The target was an HTH marR-type domain-containing protein from Sphingomonadales, or possibly one domain of it, with the sequence: MMIDIEIREILEADIAFHSKFGMNFIRPEAKIMFLLKQNGPLSIKETMSFLDLSYRGFYILMRRMIEKGHVYVKADDSDGRVKRLVLAESIMDCS

The starting binder was a nanobody (VHH) with the sequence: QVQLQESGGGLVQAGGSLRLSCAASGNISNLFSIGWYRQAPGKEREFVAAILRDGSTFYADSVKGRFTISRDNAKNTVYLQMNSLKPEDTAVYYCASPLLGYWGQGTQVTVSS

Modelled complex:
Amino acid sequence: MMIDIEIREILEADIAFHSKFGMNFIRPEAKIMFLLKQNGPLSIKETMSFLDLSYRGFYILMRRMIEKGHVYVKADDSDGRVKRLVLAESIMDCS
Amino acid sequence: QVQLQESGGGLVQAGGSLRLSCAASGNISNLFSIGWYRQAPGKEREFVAAILRDGSTFYADSVKGRFTISRDNAKNTVYLQMNSLKPEDTAVYYCASPLLGYWGQGTQVTVSS
């Protein structure tokens, strides 16, 4: 799926805002959801690598998102040692 | 408004080394994490390595100990040093920021036995 250019612009503004003021205006949960929507399931390592979150901050957030049913963890079909974070399809496709 | 351009690919014998470069340009090109992905013919694209703005690094298990990612902030360039290359490392290598949807055009690495 192609990135929505307006969402990229908002994310870039948030990066610039953080660079200038040391704070973000986009919630990190939204960034995780967008990353997974844009790229499909990603390993835990990949997800952390592209969000500029500390290890501790990421795991606290991930646990909270799992508890709310926004994402879940799935073992990779081709390599069961690799865990992937997956955007909940029932949330996206809910009737 | 960021452009990513890979270079440094080529043909190398097994056991050899190559260094890939990813030059980033544009208005926020030095403000986000950069990663390397690779794709061999007939296979899905796979994560190789990433470097965060704070210098933290991550590697796929298949390359850990052989590949090193680094960044030169003065040149706004991210490097992938690839040592002890194997034929299985043959692929097109891409630098990327997947959150923002920035991807380079790719550079071919071919490792012959």
């Amino acid at each position: 799926m192609m990135i929505d250019i307006e969402i990229r612009e908002i994310l870039e503004a948030d990066i610039a805002f953080h660079s200038k003021f040391g704070m973000n205006f986009i919630r990190p949960e939204a960034k995780i959801m967008f990353l997974l929507k844009q790229n499909g399931p990603l390993s835990i390592k990949e997800t952390m690598s592209f969000l500029d979150l500390s290890y501790r901050g990421f795991y606290i957030l991930m646990r909270r998102m799992i508890e709310k049913g926004h994402v879940y963890v799935k073992a990779d079909d081709s390599d069961g040692r690799v865990k992937r974070l997956v955007l909940a399809e029932s949330i996206m496709d809910c009737s | 408004q960021v452009q990513l351009q890979e270079s440094g690919g080529g043909l190398v014998q097994a056991g050899g080394s190559l260094r890939l470069s990813c030059a980033a340009s544009g208005n926020i090109s030095n403000l986000f994490s950069i990663g390397w992905y690779r794709q061999a013919p007939g296979k899905e694209r796979e994560f190789v390595a990433a470097i965060l703005r704070d210098g933290s690094t991550f590697y796929a298990d298949s390359v850990k100990g052989r590949f090193t990612i680094s960044r030169d902030n003065a040149k706004n360039t991210v490097y992938l040093q690839m040592n002890s290359l194997k034929p299985e490392d043959t692929a097109v290598y891409y630098c990327a920021s997947p959150l923002l949807g920035y991807w380079g055009q790719g550079t071919q690495v071919t490792v012959s036995s």

Residues were numbered sequentially along each chain, not by an antibody scheme. All structures and changes in binding came from computation, not experiment.

The site was mostly helical. One patch of the target offered the hydrophobic Leu11, Ile15 and Leu35, bordered by Arg8, Glu12 and Lys31. Another ran from Lys45 to Phe50 and continued into a loop at Leu51 to Leu53. The binder met the first patch with CDR1 and CDR3, while its Ser33, Tyr37, Phe47, Ala50 and Pro98 gathered around target Phe50. Each mutant was made from and compared with the working design, the best sequence up to that point.

The first mutant, Leu52Arg with Ser56Met in CDR2, was computed to be favorable. Leu52 had only rested against target Ser49, whereas arginine kept that contact and added hydrogen bonds to the backbone of target Leu51 and Leu53. A long hydrogen-bond donor plausibly suited the exposed carbonyls of this loop. Position 56 made no persistent contact before or after, although the two mutations were not tested apart. Both entered the working design.

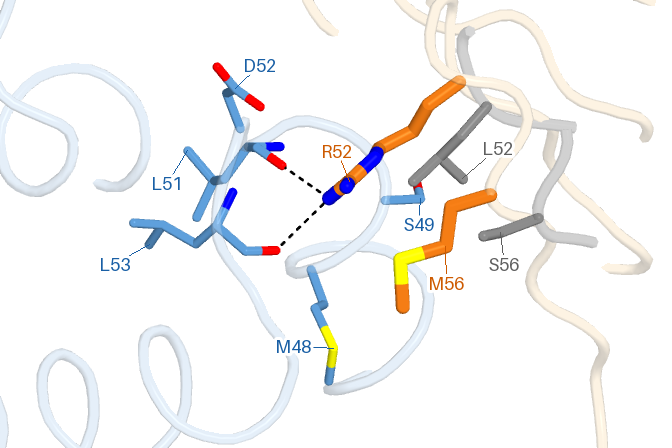
Leu52Arg and Ser56Met near target Met48, Ser49 and Leu51 to Leu53, with old side chains in gray, new ones in orange and target residues in blue. These views use one predicted model apiece and draw its polar contacts as dashes; the text goes by what most predictions agree on, which may be fewer bonds.

With Phe32Ser and Ser33Val in CDR1, the modelled interface deteriorated sharply. Phe32 had spanned target Ile15, Phe50, Leu51 and Asp52, but serine reached only Ile15. Val33 retained target Phe50 and added Ser49, while binder Pro98 lost its backbone hydrogen bond to target Asn39. Removing an aromatic ring that linked the two patches was a likely cost, though the branched valine may have contributed. Neither mutation was kept.

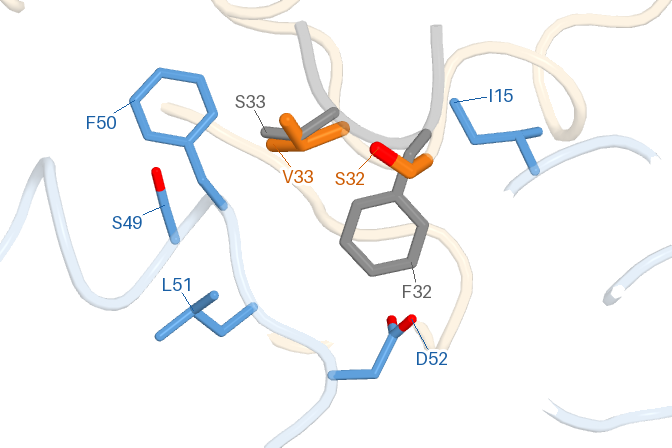
Phe32Ser and Ser33Val with target Ile15 and Ser49 to Asp52.

Arg52Phe in CDR2, combined with Leu99Tyr in CDR3, was far inferior by the score and was discarded. The mutant could not be placed reliably on the target, so its contacts were unknown. Phenylalanine could not have supplied the side-chain hydrogen bonds of Arg52, and tyrosine may have been too large for the space that Leu99 filled among target Leu11, Leu35 and Phe50.

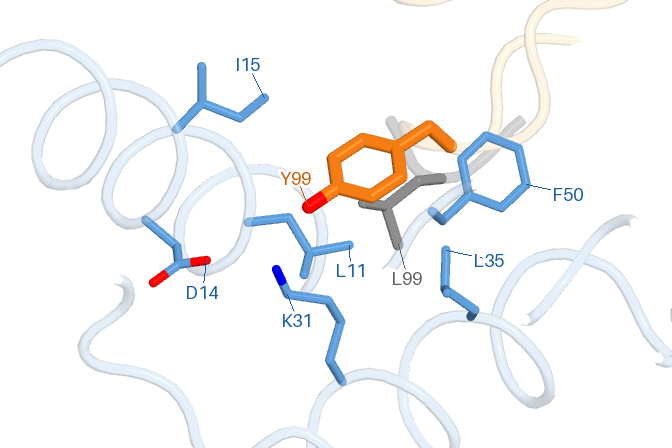
Leu99Tyr shown with target Leu11, Ile15, Lys31, Leu35 and Phe50.

Pairing Arg52Gln with the CDR3 mutation Pro98Glu left the modelled interface about as good as before. Glutamine hydrogen-bonded to the backbone of target Met48, Ser49 and Leu51, suggesting that a neutral donor could stand in for arginine. Glu98 kept proline's contact with target Phe50 but brought a negative charge near target Glu46, which lost its hydrogen bond to binder Tyr37. Opposing effects could have cancelled, and the working design stayed as it was.

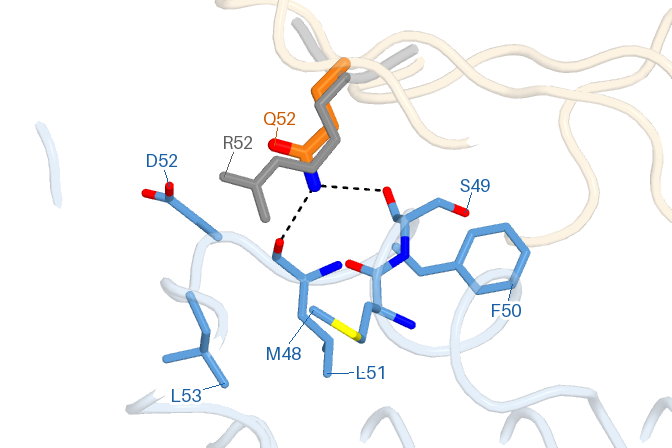
Arg52Gln beside target residues Met48 to Leu53.

The mutant carrying Ser33Ile in CDR1 and Arg53His in CDR2 was computed to be strongly unfavorable. Ser33 had lain against target Phe50 and Arg53 had hydrogen-bonded to target His18, but no trustworthy arrangement of the new complex emerged. Together with the earlier valine mutant, this hinted that position 33 had little room for a β-branched side chain, although neither case isolated it. The pair was dropped.

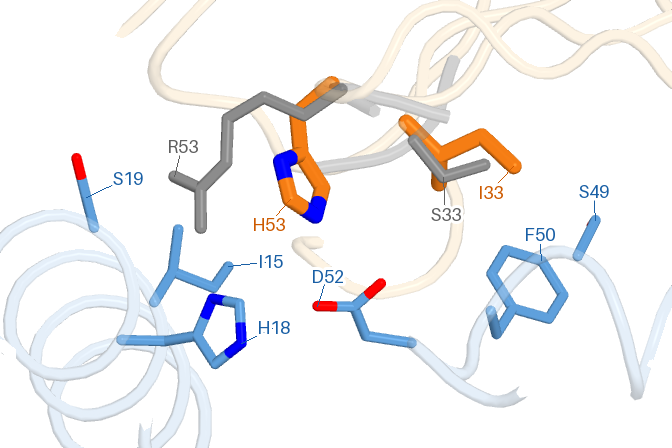
Arg53His and Ser33Ile with target Ile15, His18, Ser19, Ser49, Phe50 and Asp52.

Leu99Ser alone was inferior by the score and was not retained. Serine still touched target Phe50 but no longer reached Leu11 or Leu35, and the neighboring binder Pro98 lost its backbone hydrogen bond to target Asn39. This single mutation indicated that position 99 benefited from enough nonpolar bulk to cover the two target leucines.

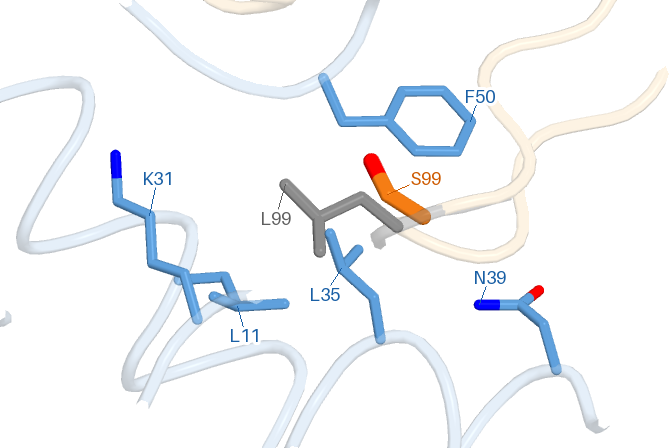
Leu99Ser among target Leu11, Lys31, Leu35, Asn39 and Phe50.

Ser33Ala with the CDR2 mutation Phe58Tyr was computed to be roughly neutral. Alanine met target Phe50 as serine had, consistent with a preference for small residues there. Tyr58 preserved the ring's contacts with target Met48 and Ser49 and extended to Lys45. The hydrogen bond from binder Arg53 to target His18 disappeared without evident net cost. The working design was unchanged.

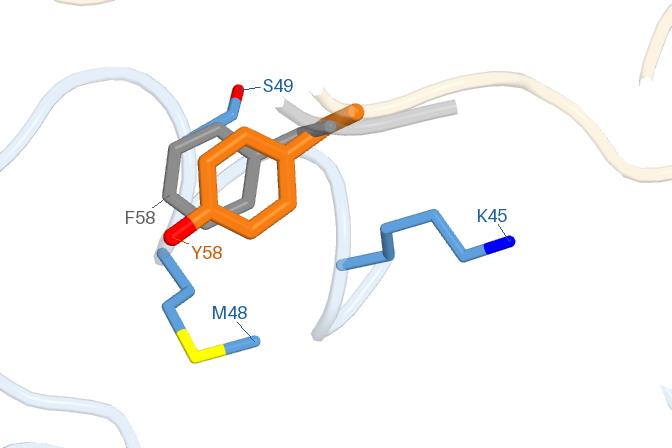
Phe58Tyr against target Lys45, Met48 and Ser49.

When Leu99Ser was combined with Tyr102Asn, also in CDR3, the modelled interface deteriorated. Ser99 again gave up target Leu11 and Leu35. Asn102 made no lasting contact, where tyrosine had lain along target Arg8 and hydrogen-bonded to Glu12. Because Leu99Ser had been unfavorable by itself, the result did not establish a cost at position 102. Both mutations were set aside.

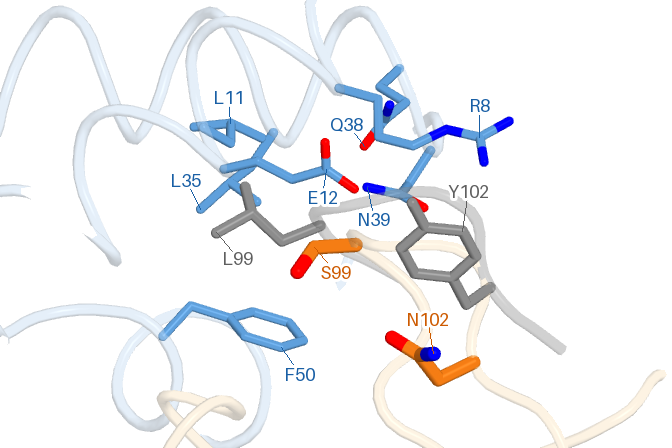
Leu99Ser and Tyr102Asn with target Arg8, Leu11, Glu12, Leu35 and Phe50.

The CDR2 pair Arg53Gln and Phe58His was about level with the working design by the score and was not adopted. Gln53 lost the hydrogen bond to target His18, again suggesting that it was dispensable. His58 left target Met48 but touched Lys45 and hydrogen-bonded to Ser49, and binder Arg52 gained a salt bridge to target Asp52. Position 58 thus appeared to accept rings of differing polarity.

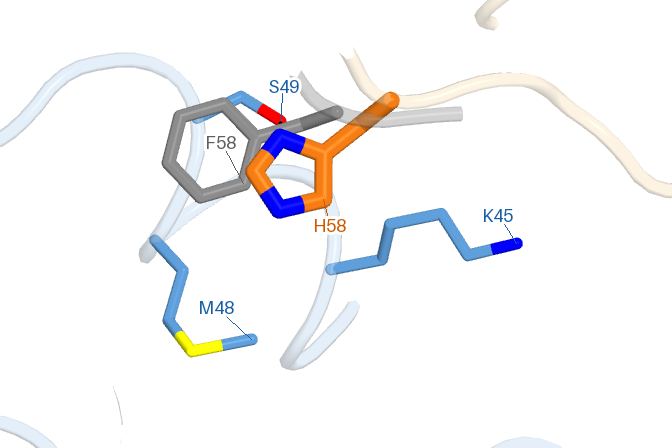
Phe58His beside target Lys45, Met48 and Ser49.

Ser29Tyr in CDR1 and Ala50Leu in CDR2 were together computed to be unfavorable. Ser29 had only grazed target Ile15, and tyrosine found no stable partner. Leu50 pressed on target Ser49 and Phe50 more fully than alanine had, but the binder's framework residues Tyr37 and Phe47 lost their hold on target Glu46. The larger side chain may have wedged the framework away from that helix. Neither mutation was carried forward.

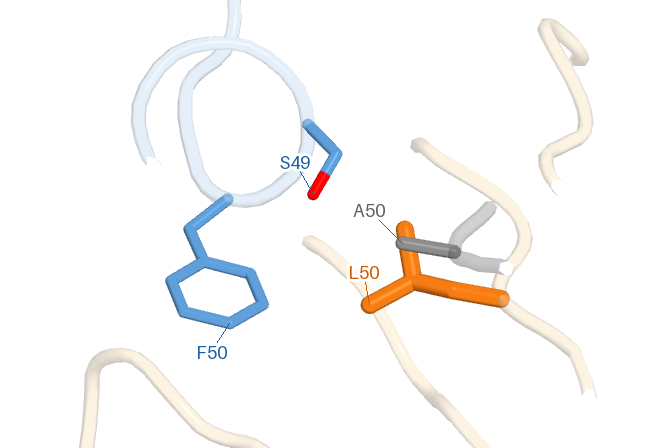
Ala50Leu next to target Ser49 and Phe50.

Tyr102Ser made no appreciable difference by the score. Tyrosine's packing against target Arg8 and hydrogen bond to Glu12 gave way to a hydrogen bond from serine to Arg8, which binder Gln1 now also touched. The aromatic ring therefore seemed unnecessary at this charged edge of the site, although the working design retained it.

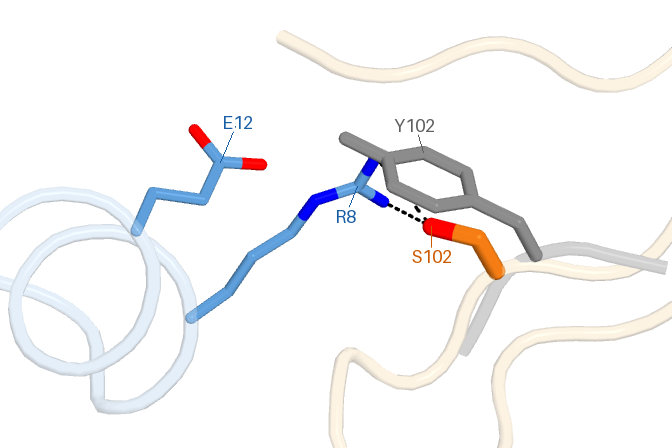
Tyr102Ser with target Arg8 and Glu12.

The CDR3 mutation Leu100Ile was computed to be about neutral and was not taken up. Isoleucine preserved the backbone hydrogen bond to target Arg8 and the contact with Leu11, but lacked leucine's packing against Arg8, Glu12 and Ile15. New contacts from binder Leu99 to target Lys31 and from binder Tyr102 to target Glu12 may have compensated.

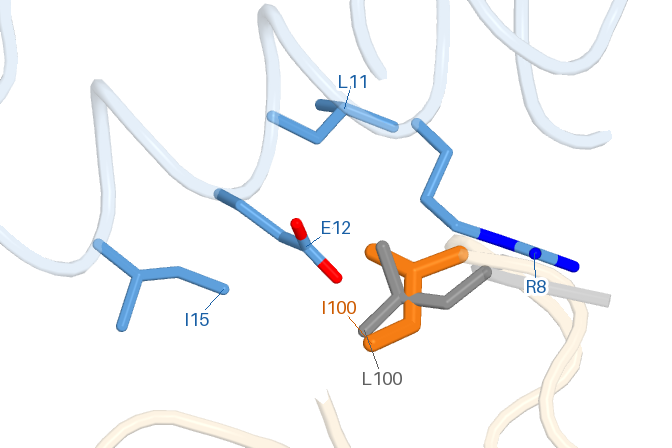
Leu100Ile among target Arg8, Leu11, Glu12 and Ile15.

On introducing Tyr59Ser in CDR2 together with Leu100Asp, the modelled interface deteriorated. The binder shifted on the target, and the backbone hydrogen bonds from position 59 to target Lys45 and from position 100 to target Arg8 were both lost. Asp100 merely brushed target Ile15. Since isoleucine had been tolerated, a carboxylate on this hydrophobic surface was a plausible cause, but its effect could not be separated from that of Tyr59Ser. The mutant was rejected.

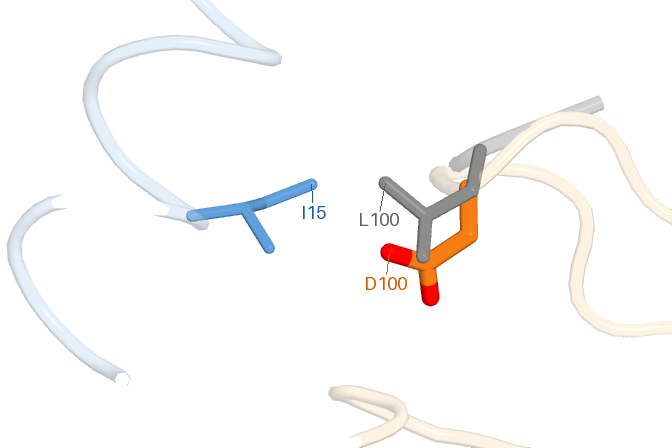
Leu100Asp near target Ile15, with the previous binder superimposed on the new pose.

Arg52Asn with Leu99Glu was inferior by the score, and neither was kept. Asparagine, shorter than arginine or glutamine, made only glancing contact with target Ser49 and Leu51 and apparently could not reach the backbone to bond with it. Glu99 lost target Leu11 but gained contact with Ile15, a salt bridge to Lys31 and a backbone hydrogen bond to Gln38. These gains seemingly did not offset the losses, which included the backbone hydrogen bonds of binder Tyr59 and Pro98.

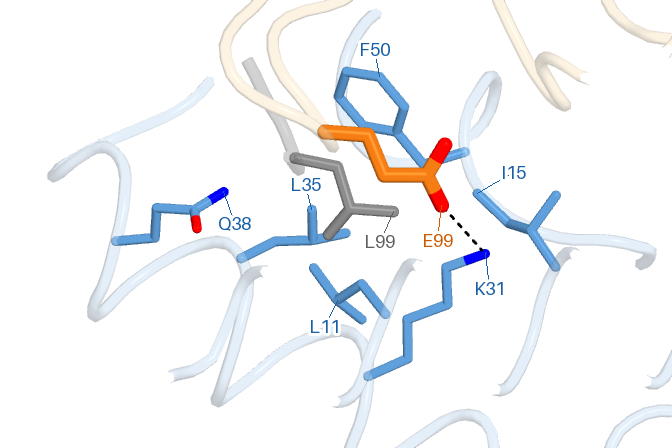
Leu99Glu with target Leu11, Ile15, Lys31, Leu35, Gln38 and Phe50.

With Asp54Thr in CDR2, the modelled interface improved. Asp54 had sat close to the likewise negative target Asp52, whereas threonine made no persistent contact. Some contacts elsewhere even lapsed, including that of binder Arg53 with target His18. The benefit therefore most likely came from relieving electrostatic repulsion. The mutation joined Leu52Arg and Ser56Met in the working design.

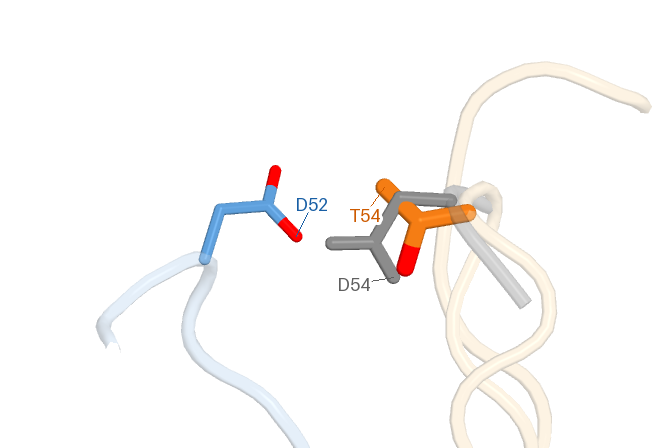
Asp54Thr near target Asp52.

Ala96Phe, at the base of CDR3, was computed to be highly unfavorable and was discarded. Alanine had just reached target Phe50, whereas phenylalanine lay against Asn39. New hydrogen bonds formed elsewhere, but binder Ile28 lost target Glu12 and Ile15, and binder Leu100 also lost Ile15. The bulky ring probably displaced CDR1 and CDR3 from that helix.

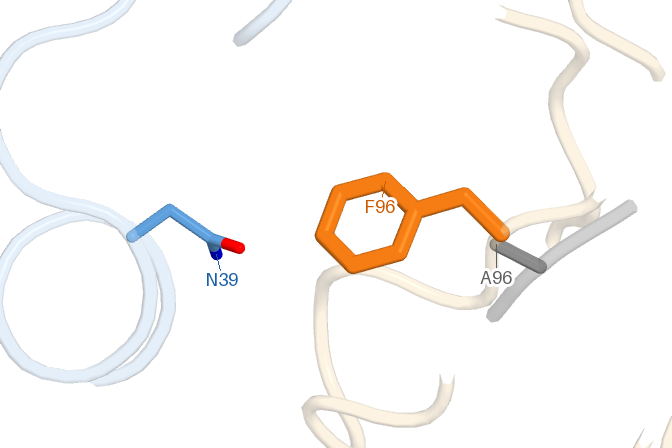
Ala96Phe beside target Asn39.

The best design overall carried Leu52Arg, Asp54Thr and Ser56Met. It was far superior to the starting nanobody by the score, and its interface was predicted with confidence. Its sequence was: QVQLQESGGGLVQAGGSLRLSCAASGNISNLFSIGWYRQAPGKEREFVAAIRRTGMTFYADSVKGRFTISRDNAKNTVYLQMNSLKPEDTAVYYCASPLLGYWGQGTQVTVSS

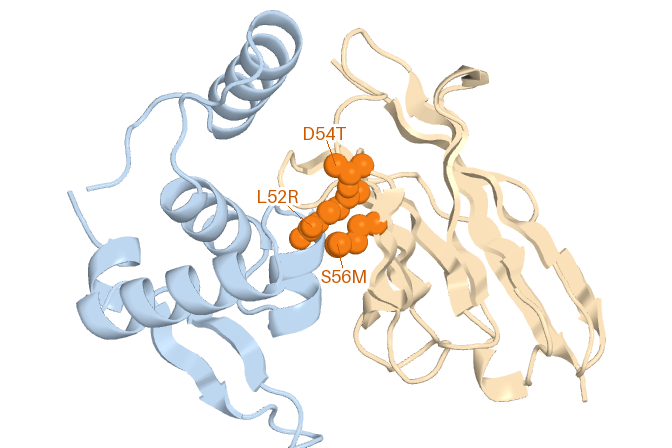
The whole final complex, with the target in pale blue, the binder in pale orange and side chains that differ from the start as orange spheres.

Taken together, the predictions favored a binder that covered both hydrophobic patches without crowding them. Target Leu11, Ile15 and Leu35 were best met by leucine at binder position 99 and leucine or isoleucine at 100, supported by Ile28, Leu31 and probably Phe32. Target Phe50 was enclosed by binder Tyr37, Phe47 and Pro98, with a small residue preferred at 96 and apparently also at 33 and 50. In CDR2, the models favored a long hydrogen-bond donor at 52 to reach the backbone of the target loop, and an uncharged residue at 54. Binder Met56 and Phe58 lay against target Tyr55 in the final model, and binder Tyr59 and Asp61 held target Lys45, though their separate contributions were not established. Binder positions 53, 58 and 102 tolerated some variation.

The predictions argued against a negative charge near target Asp52, a bulky ring at binder position 96 and a small polar residue at 99. Less directly, because the evidence came from paired mutations, they also argued against β-branching at 33, added bulk at 50, a short or nonpolar side chain at 52, tyrosine at 99 and acidic residues at 99 or 100.